# TonB C-terminal domain-containing protein: a minibinder, mutation by mutation

Target, TonB C-terminal domain-containing protein from Phenylobacterium: MIRRAFTISAILLAVATSAGAAEKDAPAKPNGQYVDLAPVALPIVVDGQVINYVFVSTRLQLSATADVIKLRAKEPYFRDALVRAAHKAPFTDPKDYTVVDVPRLQAVLFREASAIAGGKNIKAAVVTAQTPKQRRGLPKPSTSAAAPQVRP

Parent sequence, an 87-residue minibinder: SKRDEMEFYVDVLEEMMKIYPPGAPYLIYKLKEAKRFLKGGSKEGRKKALKIAKKILKEYRKKYGNTKSAQYKQVESVLEKLVKIDE

Structure prediction before any mutation:
Amino acid sequence: MIRRAFTISAILLAVATSAGAAEKDAPAKPNGQYVDLAPVALPIVVDGQVINYVFVSTRLQLSATADVIKLRAKEPYFRDALVRAAHKAPFTDPKDYTVVDVPRLQAVLFREASAIAGGKNIKAAVVTAQTPKQRRGLPKPSTSAAAPQVRP
Amino acid sequence: SKRDEMEFYVDVLEEMMKIYPPGAPYLIYKLKEAKRFLKGGSKEGRKKALKIAKKILKEYRKKYGNTKSAQYKQVESVLEKLVKIDE
Repeated sequence: MIRRAFTISAILLAVATSAGAAEKDAPAKPNGQYVDLAPVALPIVVDGQVINYVFVSTRLQLSATADVIKLRAKEPYFRDALVRAAHKAPFTDPKDYTVVDVPRLQAVLFREASAIAGGKNIKAAVVTAQTPKQRRGLPKPSTSAAAPQVRP
Repeated sequence: SKRDEMEFYVDVLEEMMKIYPPGAPYLIYKLKEAKRFLKGGSKEGRKKALKIAKKILKEYRKKYGNTKSAQYKQVESVLEKLVKIDE
């Protein structure tokens, strides 16, 4: 009698645990909810001079409710906004002229892409690749923090 | 050196024209010709490359000059820098 009661309680606990864990925690899991942007050429500007270009690939991570097909059709507008932002304020990394300022680029692209896509369709903007045009023969970075530069 | 600076901008332009729609395979071909003249290292080669670059800029403006895209303005700006190096 006691062993049958423990078996019933164990079965009920296992069922309750499985049901509770599976249903409540199935939020945004569609791993295909993104837009890849083709590369853009971003200038590295030091003292008003373009000293390098970094070719940057990015990905827009979309919300689970976003219309992926519609937003993928807008890829040229997302790229144009990023290039436009880079002309206003270059993404030069003051410590390494072979890379961009990744945190600032991601924040700016997130803002610009959200304005284009509308509402809460964009979850994040991520740099997925960087290819500097030159890796060597660049001026040495200053030890002081570089101020944002005007457009080239 | 002026040759090295010209080659840098030619290489940048070639990649820009590959990645930016609508693409420009004819202009990319012309950029490769300009690069070939630069590799000889002569002043005559630089003058030939410059002549090609001026033609590319003219054709690029004619075909895309009515666009307001940041990508067009970027390519035009690099072409302008290239054509002014050896003036």

Everything below is computed, not measured: a structure prediction model supplies the poses, and its interface score, not an assay, decides whether a mutation counts as helping or hurting.

## V12Y and Q71V

What happens when V12 on the binder's helix 1 becomes tyrosine and Q71 on helix 4 becomes valine?

Together, the two are predicted to impair binding severely, so the parent sequence stays as it was. In the parent, V12 packs against the target's Y53 and K133, while Q71 only grazes P76, R79, D80 and V83. The new design yields no pose reliable enough to read contacts from. Tyrosine's extra bulk at position 12 may be a problem, but this pair cannot separate the two changes.

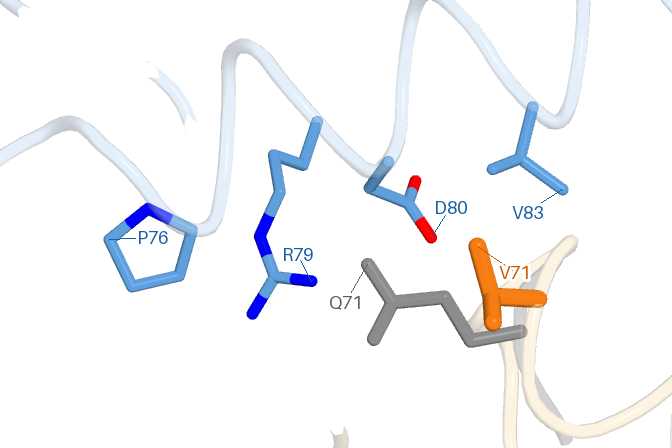
Q71V laid onto the earlier design's pose, with the old side chain in gray, the new one in orange and the target's P76, R79, D80 and V83 in blue. Dashes in these pictures mark polar contacts in a single prediction; the text follows the consensus of the predictions, so the two can differ.

## M16W

M16 sits on helix 1 against the target's A41 and Y53. Would tryptophan, larger and aromatic, serve there?

It is predicted to impair binding severely, and the parent sequence is kept. W16 still touches A41 but loses Y53, and the binder shifts. I19 gives up V40 and its backbone H-bond to R79, and Y20 also loses V40. A likely reason is that the bulky ring doesn't fit where the slimmer methionine does.

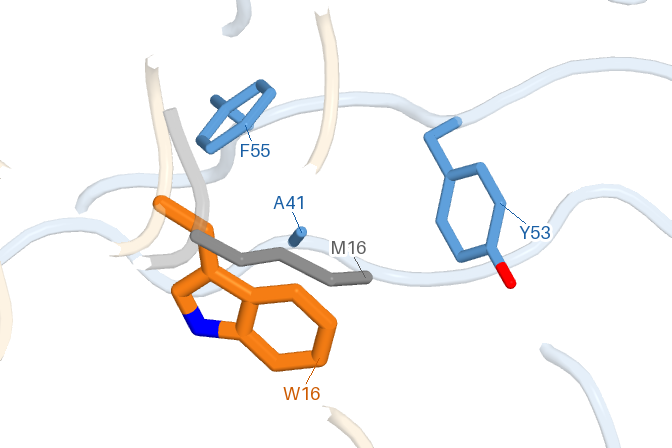
M16W, with the target's A41, Y53 and F55.

## V12T

How does position 12 respond to threonine, close to valine in size but carrying a hydroxyl?

Binding is predicted to be plainly impaired, so valine remains. T12 still packs on the target's Y53 but no longer on K133. With size nearly unchanged, the added polarity is the likelier culprit.

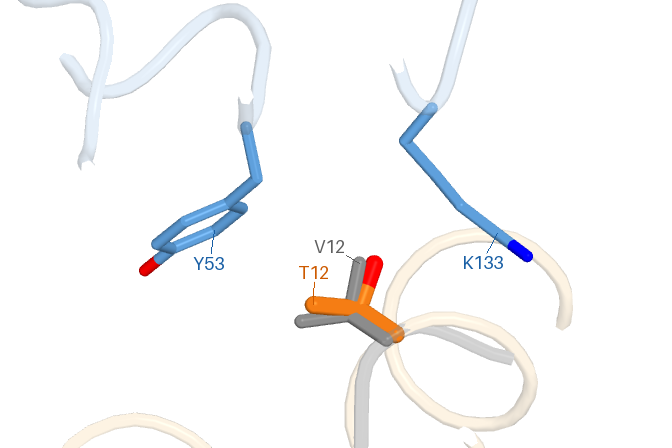
V12T, with the target's Y53 and K133.

## V12W

And what if the same valine becomes tryptophan, trading a small side chain for a very large one?

This mutation is predicted to impair binding severely, and the parent sequence stands. No dependable pose emerges, so the fate of V12's contacts with Y53 and K133 is unknown. Too much bulk for the space is a reasonable inference.

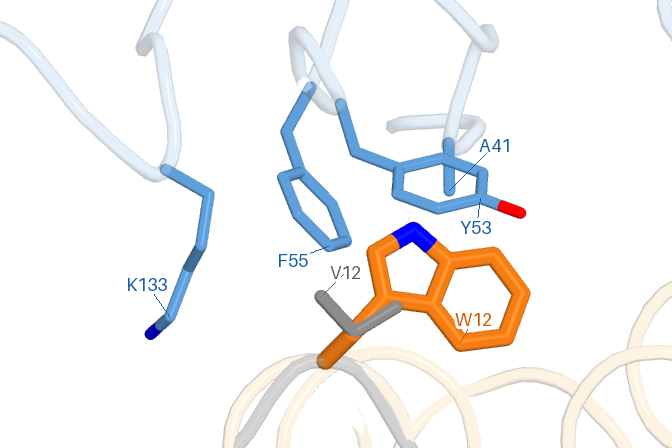
V12W laid onto the earlier design's pose, with the target's A41, Y53, F55 and K133.

## P21I

P21 lies in the loop after helix 1, just brushing the target's R79. What does isoleucine do in its place?

P21I is predicted to improve binding, and it joins the parent sequence. The contacts don't explain why. I21 has no lasting contact with the target, I19 loses its backbone H-bond to R79, and Q74 no longer packs on A41. M16, meanwhile, trades Y53 for F55.

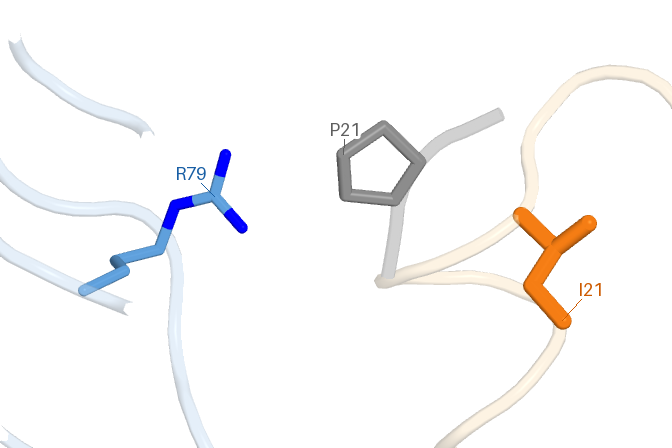
P21I, with the target's R79.

## F8Y

F8, on helix 1, packs among the target's N52, Y53, K133 and Q134. Can tyrosine, the same ring plus a hydroxyl, replace it?

The mutation is predicted to impair binding severely, so phenylalanine stays. The binder adopts a different pose, in which Y8 packs on P94 and H-bonds to D101, far from its original neighbors. One polar group is the only difference between the side chains, which suggests that this spot favors a purely nonpolar ring.

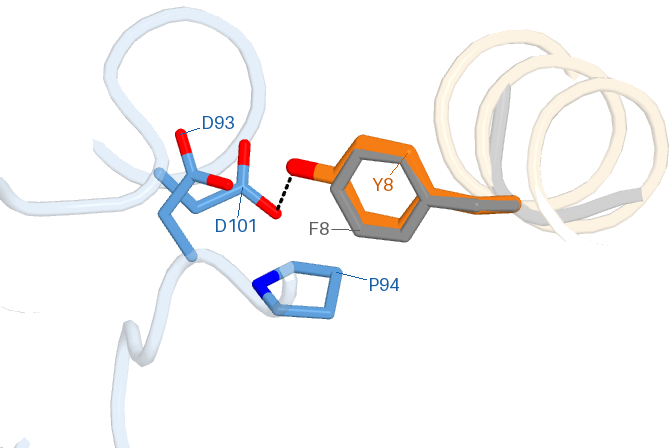
F8Y, the old binder laid onto the new pose, with the target's D93, P94 and D101.

## D11E

D11 on helix 1 lightly touches the target's K133. Does a longer side chain with the same negative charge matter?

Predicted binding is essentially unchanged, and the parent sequence keeps its aspartate. E11 packs more fully on K133, yet the extra contact brings no predicted gain. Either acid seems to suit a positively charged neighbor.

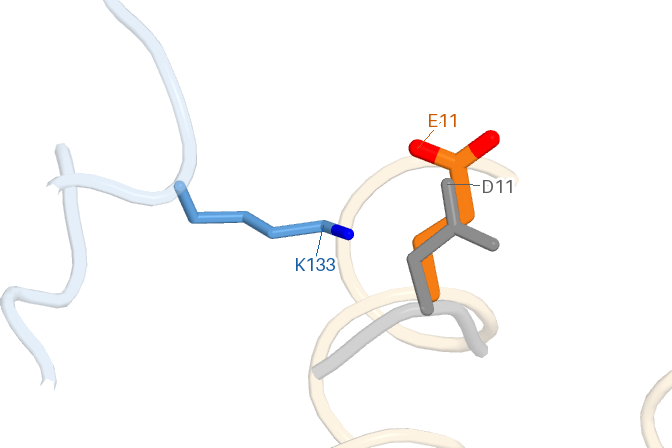
D11E, with the target's K133.

## A70G

A70 on helix 4 packs on the target's D80, V83 and R84, and its backbone H-bonds to D80. What if its methyl group is removed?

A70G is predicted to impair binding, so alanine stays. The backbone H-bond to D80 survives, but the packing goes. The small methyl group therefore seems worth having.

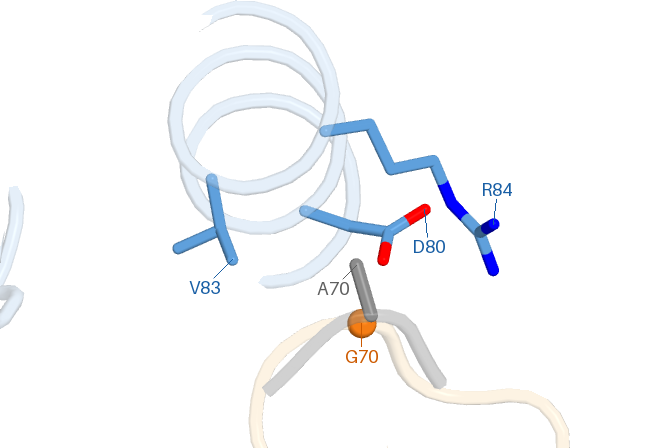
A70G, with the target's D80, V83 and R84.

## F8V and Y20W

Here two aromatic positions on helix 1 change at once: F8 becomes valine and Y20 becomes tryptophan. How does the pair fare?

It is predicted to impair binding severely, and neither mutation is kept. F8 had packed on N52, Y53, K133 and Q134; Y20 had packed on V40 while its side chain H-bonded to the backbone of A41. With no trustworthy pose, the contacts cannot show which change does more harm.

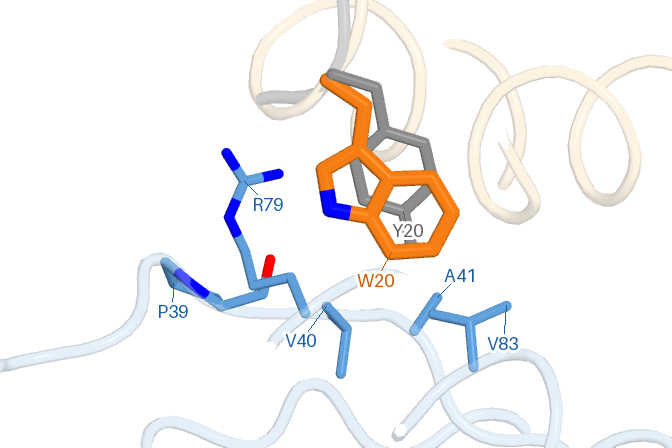
Y20W laid onto the earlier design's pose, with the target's P39, V40, A41, R79 and V83.

## E15K and V78I

E15 on helix 1 packs on the target's F55 and forms a salt bridge with K133. What if its charge is reversed to lysine, while V78 on helix 4 grows to isoleucine?

The pair leaves predicted binding about the same, and the parent sequence is retained. K15 still packs on F55 but cannot pair with K133, another positive charge. D11 takes up a salt bridge with K133 instead, and I78 packs on Y53. These gains may offset the loss, though the two mutations aren't tested separately.

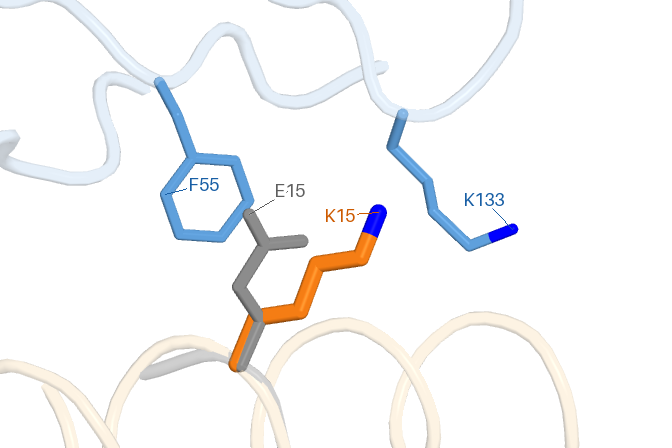
E15K, with the target's F55 and K133.

## M16R and K81E

M16 now packs on the target's A41 and F55, while K81 on helix 4 grazes V50 and Y53. What do arginine at 16 and glutamate at 81 do together?

They are predicted to impair binding severely, so both original residues remain. No pose is clear enough to interpret. Placing a charge among nonpolar neighbors at position 16 is a plausible cause, but K81E could contribute.

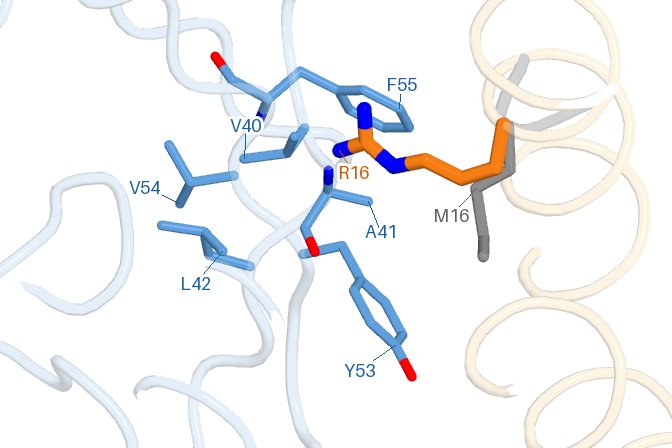
M16R laid onto the earlier design's pose, with the target's V40, A41, L42, Y53, V54 and F55.

## Y9M and E15M

Can methionine stand in for two helix 1 residues, Y9, which skims the target's V50 and Y53, and E15?

The double mutation is predicted to impair binding, and the parent sequence holds. M9 has no lasting contact. M15 keeps F55 but loses the salt bridge with K133, which D11 picks up. Since E15K also lost that bridge without a predicted penalty, its absence alone is a weak explanation, and Y9M may matter.

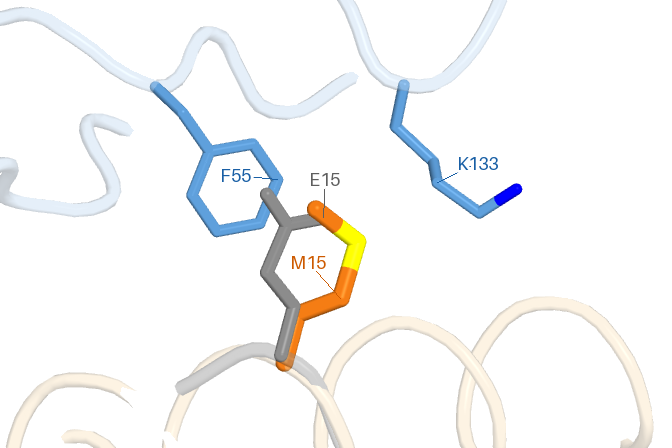
E15M, with the target's F55 and K133.

## E5D and Q71M

Q71 returns, this time as methionine, alongside E5D on helix 1, where E5 has no steady contact with the target. What does this pair do?

It is predicted to improve binding, and both mutations enter the parent sequence, joining P21I. M71 packs on the target's R79, D80 and V83, with a backbone H-bond to D80. D5 remains without contact. Elsewhere, the binder's R3 side chain H-bonds to Q134 and the backbone of I51, and I19 regains its backbone H-bond to R79, while F8 loses Q134. The longer, nonpolar side chain at 71 is the likelier source of the gain, though E5D isn't ruled out.

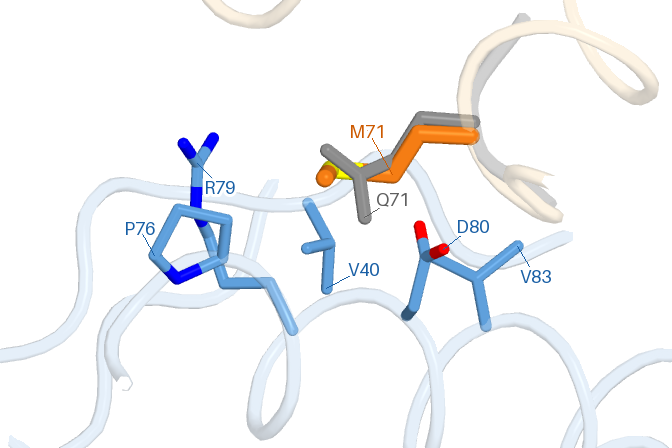
Q71M, with the target's V40, P76, R79, D80 and V83.

## I19T and Y20W

I19 packs on the target's P39, V40 and F55. What if it becomes threonine while its neighbor Y20 becomes tryptophan?

Binding is predicted to be severely impaired, so the parent sequence is unchanged. T19 holds only P39 and loses the backbone H-bond to R79. W20 packs on V40 and A41 but lacks tyrosine's H-bond to the backbone of A41. Less nonpolar surface at 19 and the missing H-bond at 20 could both contribute.

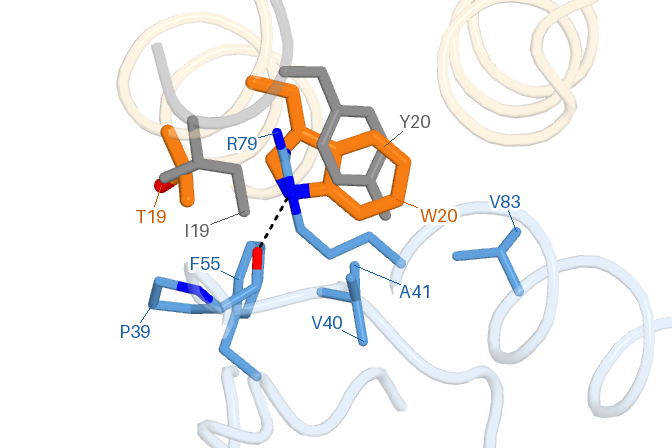
I19T and Y20W, with the target's P39, V40, A41, F55, R79 and V83.

## I19H

Taken alone, how does position 19 accept histidine, a polar ring?

Predicted binding stays level, and isoleucine is retained. H19 still packs on P39 and F55 and keeps the backbone H-bond to R79; only V40 is lost. The surviving contacts may be enough.

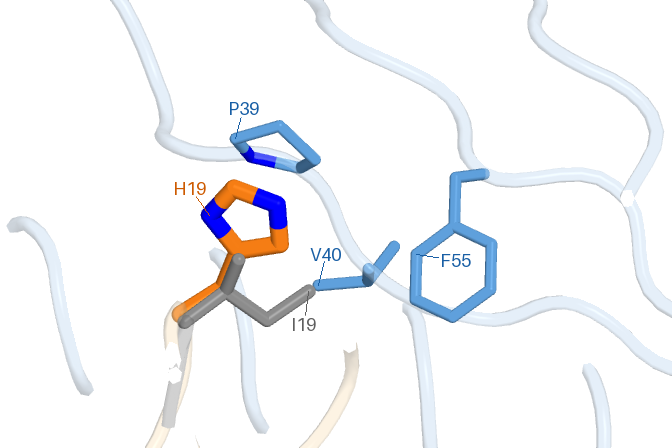
I19H, with the target's P39, V40 and F55.

## R3Q

The binder's R3, in the loop before helix 1, H-bonds through its side chain to the target's Q134 and the backbone of I51. Does uncharged glutamine change the prediction?

Hardly: binding is predicted to be about the same, and arginine stays. Q3 makes no steady contact, and I19 loses V40. The H-bonds from R3 therefore look dispensable.

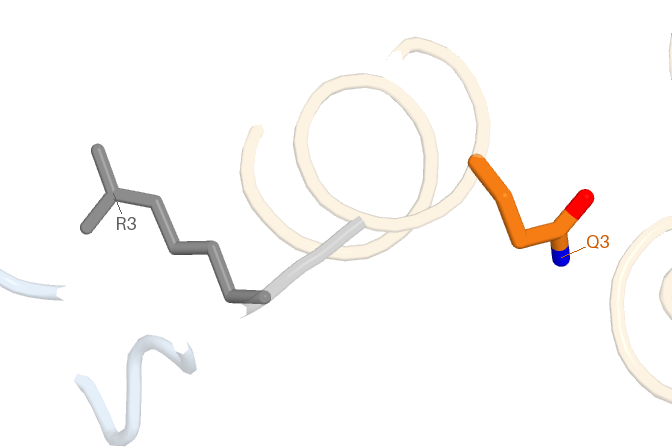
R3Q, the old binder laid onto the new pose, with no target residue close enough to be drawn.

## E15G and G40K

What if E15 loses its side chain altogether, while G40 on helix 2, away from the target, becomes lysine?

The pair makes no real difference to predicted binding, so the parent sequence remains. G15 scarcely meets F55 and has no salt bridge with K133, while M16 swaps F55 for Y53. K40 touches nothing on the target. Position 15 again appears forgiving.

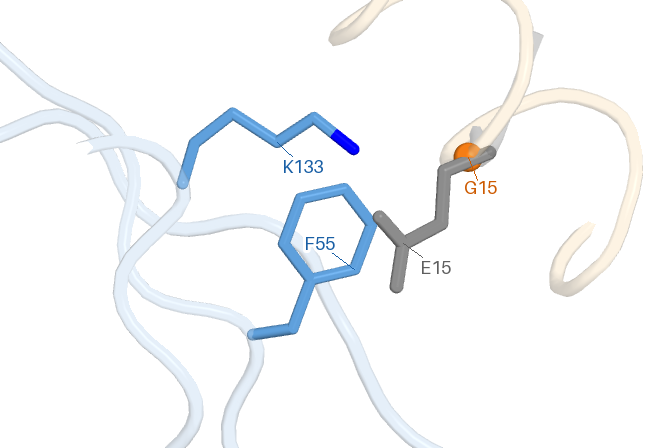
E15G, with the target's F55 and K133.

## R3S and Y20P

Finally, the binder's R3 becomes serine and Y20 becomes proline. What follows?

The pair is predicted to impair binding severely, and neither mutation is kept. S3 has no steady contact. P20 only skims the target's own R3, A38 and R79, without the packing on V40 or the H-bond to A41. E15 loses its salt bridge and I19 its backbone H-bond. Because R3Q was tolerated, Y20P is the likelier cause, though it isn't tested alone.

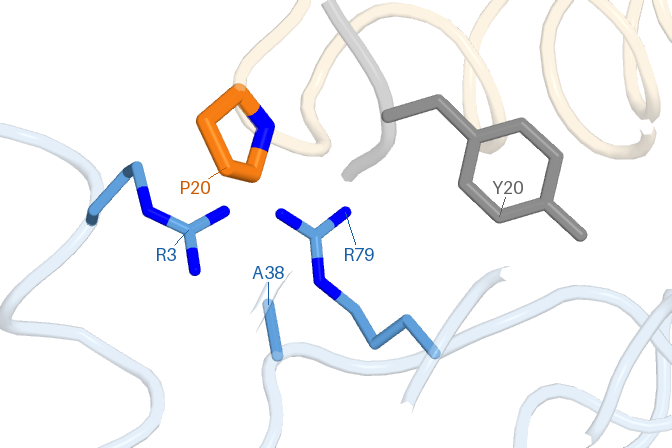
Y20P, the old binder laid onto the new pose, with the target's R3, A38 and R79.

## The best design

The best design carries P21I, E5D and Q71M, and its predicted binding is far better than that of the starting sequence: SKRDDMEFYVDVLEEMMKIYIPGAPYLIYKLKEAKRFLKGGSKEGRKKALKIAKKILKEYRKKYGNTKSAMYKQVESVLEKLVKIDE

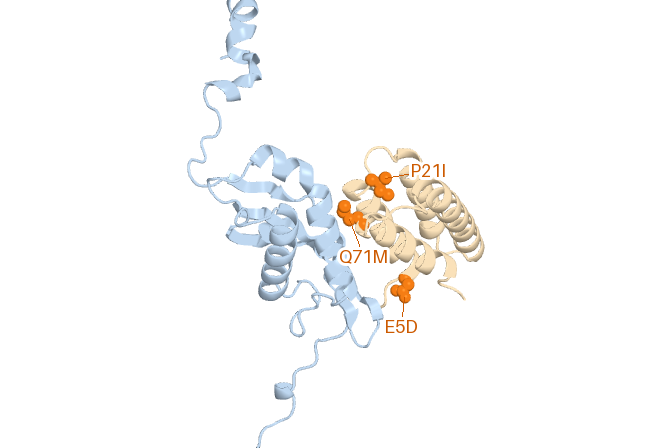
The whole final complex, with the target in pale blue, the binder in pale orange and the side chains that differ from the start as orange spheres.

## What this target wants from a binder

The predictions favor a mostly nonpolar face on helix 1. Position 8 wants phenylalanine, since even an added hydroxyl is costly. Position 12 wants compact, nonpolar valine: threonine is worse and tryptophan much worse. Position 16 favors methionine over tryptophan, and probably over arginine. Position 19 suits isoleucine but tolerates histidine. At 20, tyrosine packs on V40 and H-bonds to the backbone of A41; every design that replaces it fares badly, though always with a second mutation.

On helix 4, alanine at 70 is better than glycine, and methionine at 71 adds contacts beside D80, with its benefit shared uncertainly with E5D. Isoleucine at 21 also helps, for reasons the contacts don't reveal.

Near K133, an acid at 11 fits well, while position 15 looks flexible and R3 replaceable by glutamine. The things to avoid are oversized rings at 12 and 16, added polarity at 8 and 12, and the loss of tyrosine at 20.